The surface this nanobody covered was a stretch of β-strands and neighbouring loops on RNA 2',3'-cyclic phosphodiesterase from Polyangiaceae. Aromatic rings, histidines and small polar side chains lined the middle, with arginines on one flank and a glutamate-rich loop on another.

The target sequence: MRVFVAVEPGADQLRKINSFVEKLTPKAPSAKWVDPAGLHVSLAFLGDIAEERLPLVIAAAESASALHRPLTLRLGKGGVFGAGRRPRVLWLEVTGDVDELGAVRRDLEQALAMSTGYVPEMERFEPHLTLARSRDPRGDTALETCAQMLADEDFGEVRVAELVVYQSELTPKGARYTVMARAPLTALLQV

The starting nanobody: QVQLVESGGGLVQPGGSLRLSCAASGSSLDDMKAGWYRQAPGEQRESVASMSFFGRLYYADSVKGRFTISRDNAKNTVALQMNSLKPEDTAVYYCHAREADNFGPMSYWGQGTQVTVSS

Structure prediction before any mutation:
């Protein structure tokens, strides 16, 4: 089963993003667009794991979430990966408590490494929210147009109160996500 | 399907150089996190060098200043130039690539290529 751990935007932000995306989809009709209900900011990608290992992933997520208080993020302007040539991915910028989200990710990766043999990624955490992906392996220039339409957008603040463990399945209609667990950010605030 | 094929491994003397290459097929690397991992016998696999989704370069402290990761988008390859090689660099080197999220993140590994640094 394919598994990853992520955080979700709030319902208000999902509605605002979906409303704007409806203006974008005619501009990139060949792109694979994320279902608004499946929008997320990924923290760790485990790939294919044996189903019996899932409880270890959930325990790791709970161990990490218990160390942190709820966060505030901000979803902003659009961009692409592969800019200047053949854009493959359209995304939204994530700002706000990103240093704190990076600390959550580091604790999550450490817990996963100890229990599952997960190899932590070495790069600095650069969070983003993916909106669409090119179906063409060579890219889709329409995604650049969509990014330009998003260049000055600000979808506001998102309160993040939990980590989500997802199973991902590829279907003919795109990726299908199943929530396997929710791990609350429960660290006590010190006054 | 995405496939990754490594080349350029072999036997080299201490202080020597090797260039590893990883060719991708079935998708473009320019929108992926791509990098190199290594595993010595009896050890856990470790990250050596990577290129983020945003094109930033990262190196393990043990290889910083000696190894250089690069990407050739026209050839759809990622390479690792390894200079000033040491016996502790002896390992199987794996190419790794990961897609952006929100589409069921796909992670791809090459078969590995052996690097042996010995006199």
């Amino acid at each position: 089963m394919r598994v990853f751990v992520a955080v979700e935007p709030g319902a208000d932000q999902l509605r605002k993003i979906n409303s704007f995306v409806e203006k974008l989809t005619p501009k990139a009709p060949s792109a694979k667009w994320v279902d608004p209900a499946g929008l997320h900011v990924s923290l760790a990608f485990l790939g294919d794991i044996a189903e019996e290992r899932l409880p270890l992933v959930i325990a790791a997520a709970e161990s990490a979430s218990a160390l942190h208080r709820p966060l505030t993020l901000r979803l902003g302007k659009g961009g692409v990966f592969g800019a200047g040539r053949r854009p493959r991915v359209l995304w939204l910028e994530v700002t706000g408590d990103v240093d704190e989200l990076g600390a959550v990710r580091r604790d999550l990766e450490q817990a996963l490494a100890m229990s599952t043999g997960y190899v932590p990624e070495m790069e600095r955490f650069e969070p983003h929210l993916t909106l669409a992906r090119s179906r063409d392996p060579r890219g889709d220039t329409a995604l650049e147009t969509c990014a330009q339409m998003l260049a000055d957008e600000d979808f506001g603040e998102v309160r993040v109160a939990e980590l989500v463990v997802y199973q991902s399945e590829l279907t003919p209609k795109g990726a299908r996500y199943t929530v396997m667990a929710r791990a609350p950010l429960t660290a006590l605030l010190q006054v | 399907q995405v496939q990754l094929v490594e080349s350029g491994g072999g036997l080299v003397q201490p202080g020597g150089s090797l260039r590893l290459s990883c060719a991708a097929s079935g998708s473009s690397l320019d929108d992926m996190k791509a990098g190199w991992y290594r595993q010595a016998p009896g050890e856990q696999r470790e990250s050596v060098a990577s290129m983020s989704f945003f094109g930033r370069l990262y190196y393990a402290d043990s290889v910083k200043g000696r190894f250089t990761i690069s990407r050739d988008n026209a050839k759809n390859t990622v390479a690792l130039q390894m200079n000033s090689l040491k016996p502790e660099d002896t390992a199987v080197y794996y190419c790794h690539a990961r897609e952006a999220d929100n589409f069921g993140p796909m992670s791809y590994w090459g078969q590995g290529t052996q690097v042996t640094v010995s006199s």

Residues are numbered sequentially along each chain, without an antibody numbering scheme. All structures and outcomes here are model predictions, untested by experiment.

At the start, the binder's CDR3 lay across the central strands, CDR2 met the target's aromatic F81 and W91 and its acidic loop, and CDR1 reached both charged flanks. Each variant was built on and compared with the reference, meaning the best design up to that point.

With D31N in place, predicted binding stayed about level. The binder's D31, in CDR1, had packed on the target's R88 and V89 and formed a salt bridge with R133. Asparagine, similar in size but neutral, kept only the packing on R88, and a few CDR3 contacts also slipped. The salt bridge seemed dispensable, and the reference was unchanged.

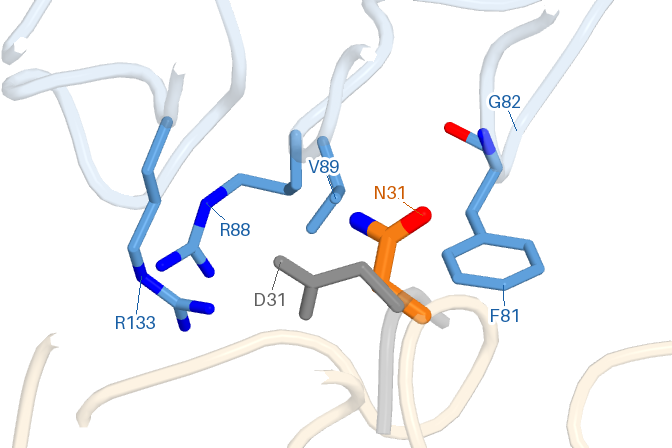
D31N near the target's R88, V89 and R133, with the old side chain in gray, the new one in orange and target residues in blue. Here and below, any dashes link polar atoms that lie close in one sampled model; some don't hold up in repeat predictions, and the text doesn't count them.

According to the prediction, the variant combining D101Y and F103L bound worse than the reference. In CDR3, D101 had hydrogen-bonded to the target's S42, while F103 had rested against K32, V34, T130, A132 and R133. The variant could not be placed reliably on the target. Tyrosine may have crowded a small polar site, or leucine may have covered less surface than the ring did, but the two effects could not be separated. Neither edit was kept.

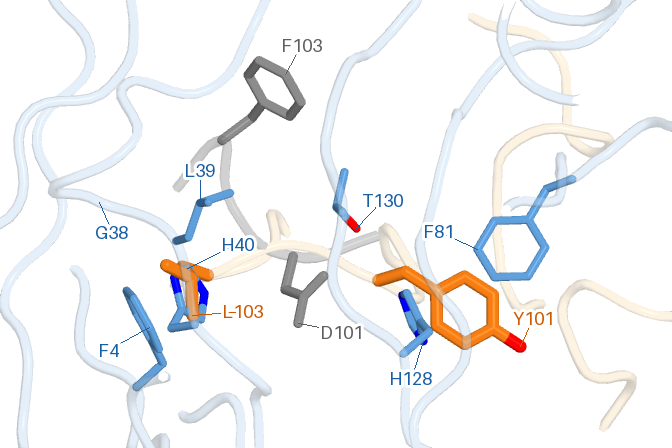
D101Y and F103L laid onto the earlier design's pose, with the target's F4, H40, F81, H128 and T130.

In the presence of R98S and G104K, modelled binding appeared greatly diminished. The binder's R98 had packed on the target's F45 and paired with E121, and the backbone of G104 had hydrogen-bonded to Y177. No dependable pose emerged. The pair removed a long, positive side chain and added one where CDR3 had needed no room for any, and either change could have hurt. Both were dropped.

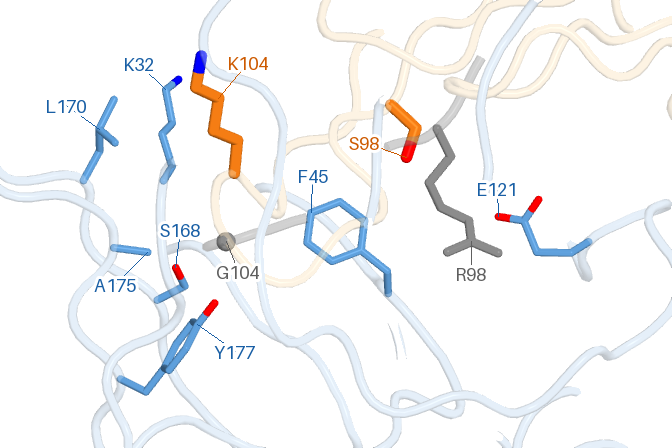
R98S and G104K with the target's F45, E121, S168, L170 and Y177.

The R98G variant showed reduced binding in the prediction and was set aside. Its position on the target was uncertain, but this single edit showed that removing the arginine was enough to do harm. Arginine can lay its chain against a ring while its tip pairs with an acid, which plausibly suited the target's F45 and E121. Glycine offers neither and can also loosen a loop.

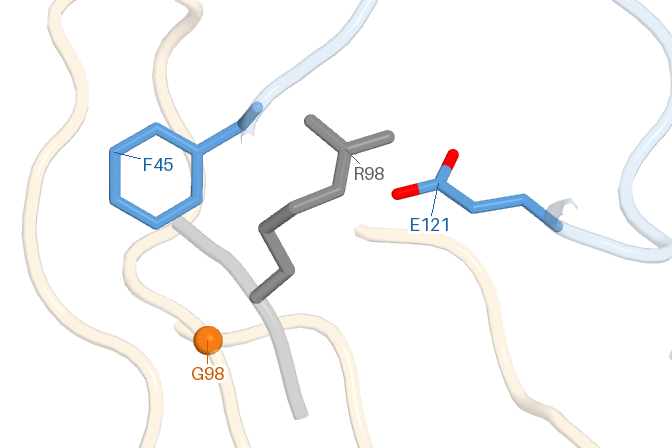
R98G beside the target's F45 and E121.

With F54S in CDR2, computed binding held roughly steady. The binder's F54 had packed on the target's F81, W91 and E126, whereas serine only grazed E126. Other contacts shifted too: the target's R133 exchanged its salt bridge with the binder's D31 for one with D101. That rearrangement may have offset the loss, but the contacts did not clearly explain why so large a ring was expendable. The reference retained F54.

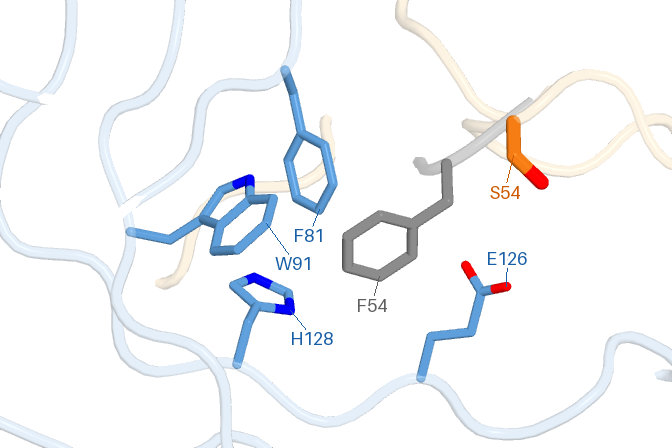
F54S with the target's F81, W91, E126 and H128.

The S50P variant was predicted to bind far worse than the reference and was discarded. The binder's S50, at the start of CDR2, had packed against the target's E123 and hydrogen-bonded to it. With proline there was no trustworthy pose. Proline lacks both the hydroxyl and the backbone NH, and it fits poorly within a β-strand, so it may have distorted the support for CDR2.

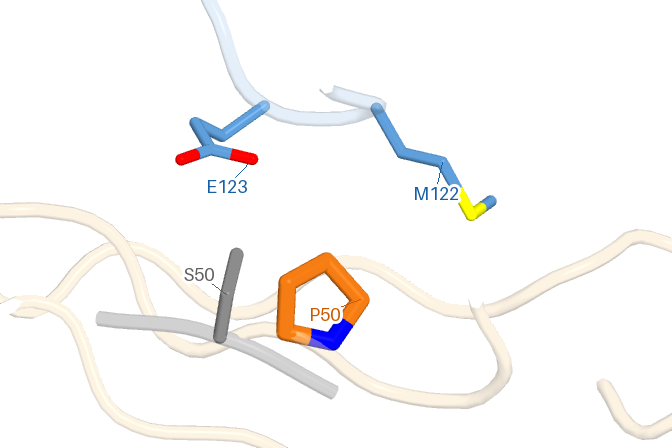
S50P next to the target's M122 and E123.

In the presence of S27G, binding appeared essentially unaffected in the model. This CDR1 serine had only brushed the target's R133, and glycine made no lasting contact. A few interactions of the binder's F53 and D101 also disappeared. A side chain so near the rim probably had little to lose, and the edit was not adopted.

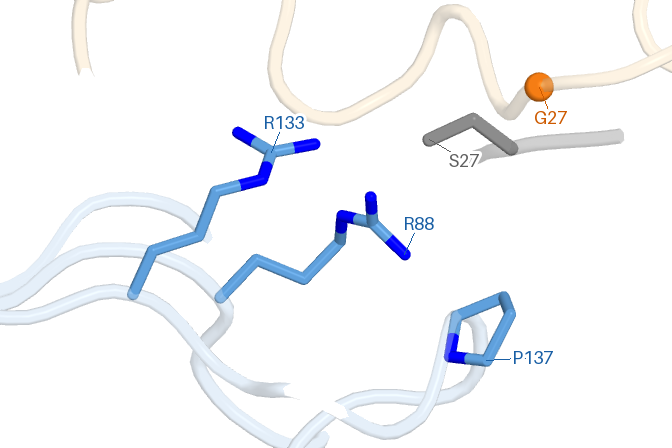
S27G with the target's R88, R133 and P137.

The variant carrying S27E and N102Y showed about the same predicted binding as the reference. The binder's E27 formed salt bridges with the target's R88 and R133. In CDR3, Y102 kept the packing on H40 and the backbone bond to Y177, but lost the asparagine's hydrogen bonds to H40 and T130 and its packing on V34 and T130. A gain may have cancelled a loss, or neither may have mattered much. Neither edit was carried forward.

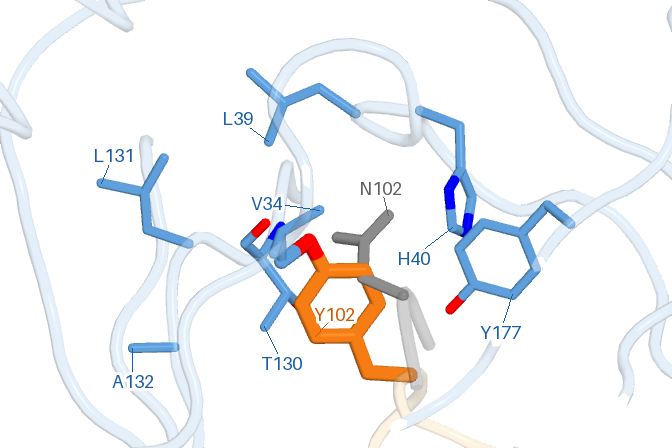
N102Y with the target's V34, H40, T130 and Y177.

With S50H and A100D together, predicted binding remained near that of the reference, which stayed in place. The binder's H50 still packed on the target's E123 but no longer hydrogen-bonded to it. In CDR3, D100 traded alanine's contact with V89 for packing and hydrogen bonds with H128 and T130, while the binder's N102 lost its own bond to T130. The tolerance of histidine suggested that proline's trouble at position 50 had involved the backbone more than the missing hydroxyl.

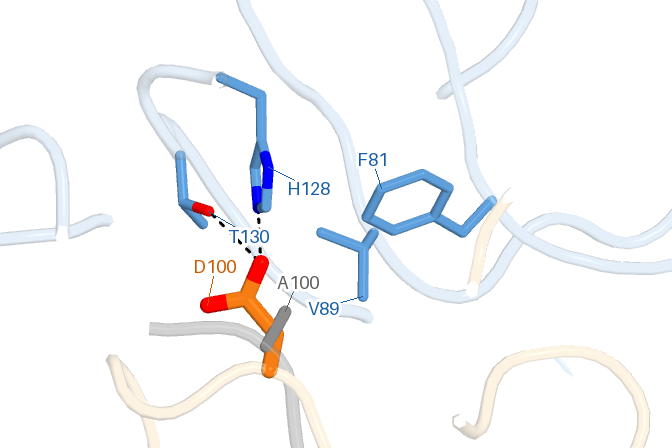
A100D with the target's F81, V89, H128 and T130.

According to the prediction, N102G bound better than the reference and became the new one. The binder's asparagine had touched the target's V34, H40 and T130, with hydrogen bonds to the last two. Glycine kept only the backbone bond to Y177, so the contacts alone did not explain the gain. Glycine can adopt backbone angles that strain other residues, and it may have let CDR3 settle more comfortably.

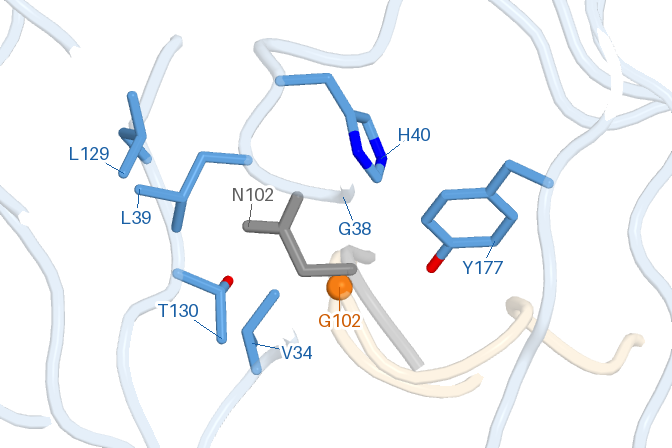
N102G with the target's V34, H40, T130 and Y177.

In the presence of P105E, modelled binding appeared greatly enhanced. In the reference, this CDR3 proline had packed only on the target's F45. Glutamate packed on F4, F45 and Y177 and hydrogen-bonded to H40, S168 and Y177. Its neighbours also engaged more, with the binder's G104 backbone bonding to S168 and M106 packing on L170. A longer side chain with a polar tip seemed to suit this site, where rings sit beside hydrogen-bonding groups, and releasing proline's backbone constraint may have helped. This variant became the reference.

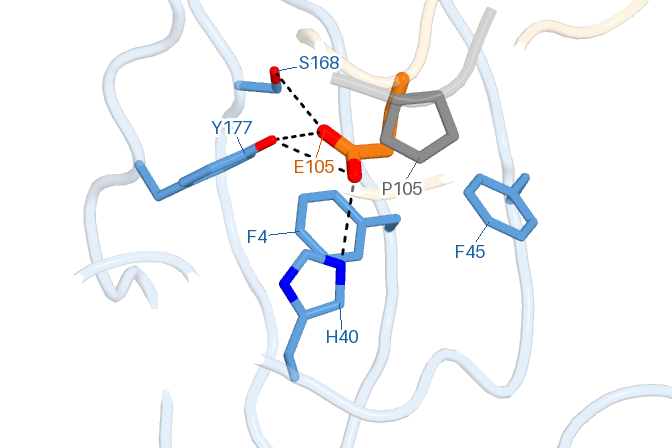
P105E with the target's F4, H40, F45, S168 and Y177.

The E105H variant showed largely unchanged binding in the prediction. Histidine packed on the same three target rings and kept a hydrogen bond to H40, while gaining one to S42 in place of those to S168 and Y177. The binder's G104 lost its backbone bond to Y177. Reach and hydrogen bonding thus looked more important here than negative charge. The reference kept E105.

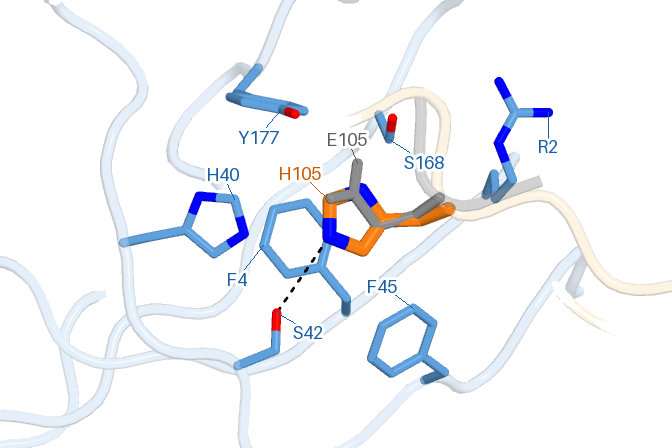
E105H with the target's F4, H40, S42, F45, S168 and Y177.

With F53L in place, computed binding stayed about the same. In CDR2, leucine packed on the target's F81 just as phenylalanine had. A hydrophobic side chain apparently served without being aromatic, but it brought no clear advantage and was not taken up.

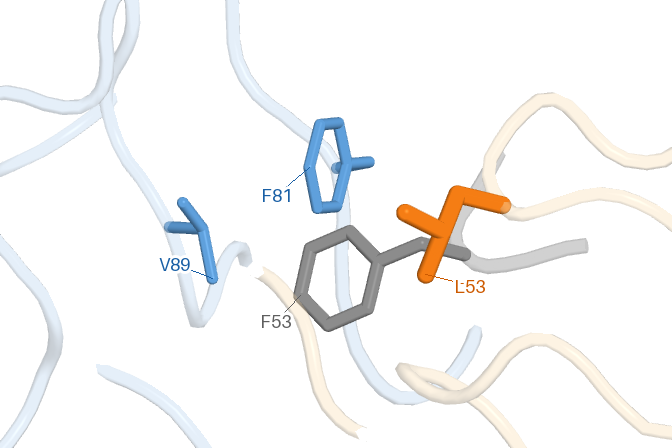
F53L beside the target's F81 and V89.

The model predicted that R98M with F103E bound far worse than the reference, and the pair was rejected. The binder's R98 had contacted the target's F45 and E121, and F103 had packed on K32, W33, V34, A132 and R133. The variant had no well-defined pose. Methionine could not form the salt bridge, and glutamate put a charge where a ring had covered a partly nonpolar patch. Both were plausible causes, and neither could be singled out.

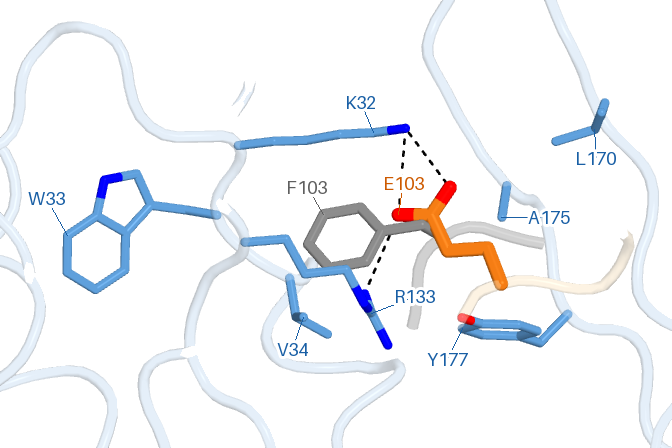
F103E with the target's K32, W33, V34, R133 and Y177.

In the presence of A100P and D101S, binding appeared enhanced in the prediction. The binder's A100 had no stable contact in this reference, whereas proline packed on the target's V89 and R133. S101 preserved the aspartate's hydrogen bond to S42 but gave up its packing on F45, and the binder's E99 gained packing on R133. Proline may have steadied CDR3, and serine may have avoided a partly buried charge beside E105, though the credit could not be divided. Both edits were kept.

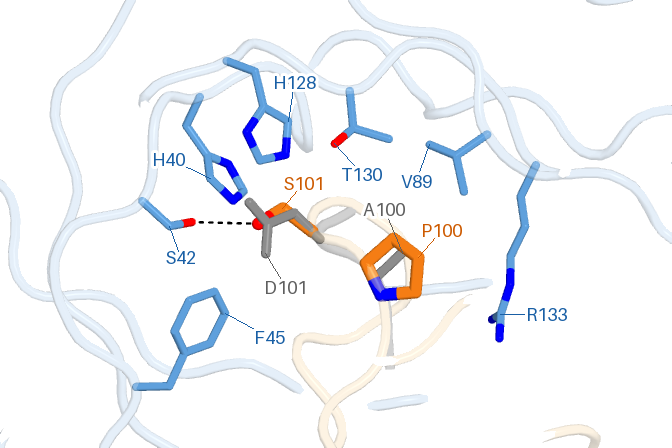
A100P and D101S with the target's S42, F45, V89 and R133.

That variant was the best overall. It carried A100P, D101S, N102G and P105E, all in CDR3, and was predicted to bind far better than the starting nanobody, with a confidently modelled interface.

The final sequence: QVQLVESGGGLVQPGGSLRLSCAASGSSLDDMKAGWYRQAPGEQRESVASMSFFGRLYYADSVKGRFTISRDNAKNTVALQMNSLKPEDTAVYYCHAREPSGFGEMSYWGQGTQVTVSS

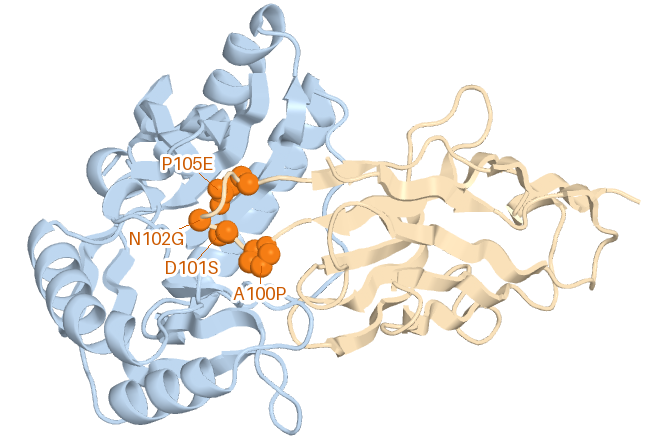
The final complex, with the target in pale blue, the binder in pale orange and the side chains that differ from the start as orange spheres.

For this target, the predictions favored an interface carried by CDR3. Binder position 105 did best with a polar side chain, glutamate or histidine, able to pack among the target's F4, F45 and Y177 and hydrogen-bond to H40. Glycine was favored at 102, within a stretch of backbone bonding to Y177, as was the pairing of proline at 100 with serine at 101. Arginine at 98, spanning the target's F45 and E121, was worth preserving. So, more tentatively, were F103 and G104, which were only ever changed alongside other residues.

Binder positions 27, 31, 53 and 54 tolerated the substitutions tried, and extra salt bridges to the target's arginine flank brought no evident reward. The predictions argued against removing R98 or putting proline at 50 and, less certainly, against bulky side chains at 101 or 104 and a smaller or charged one at 103.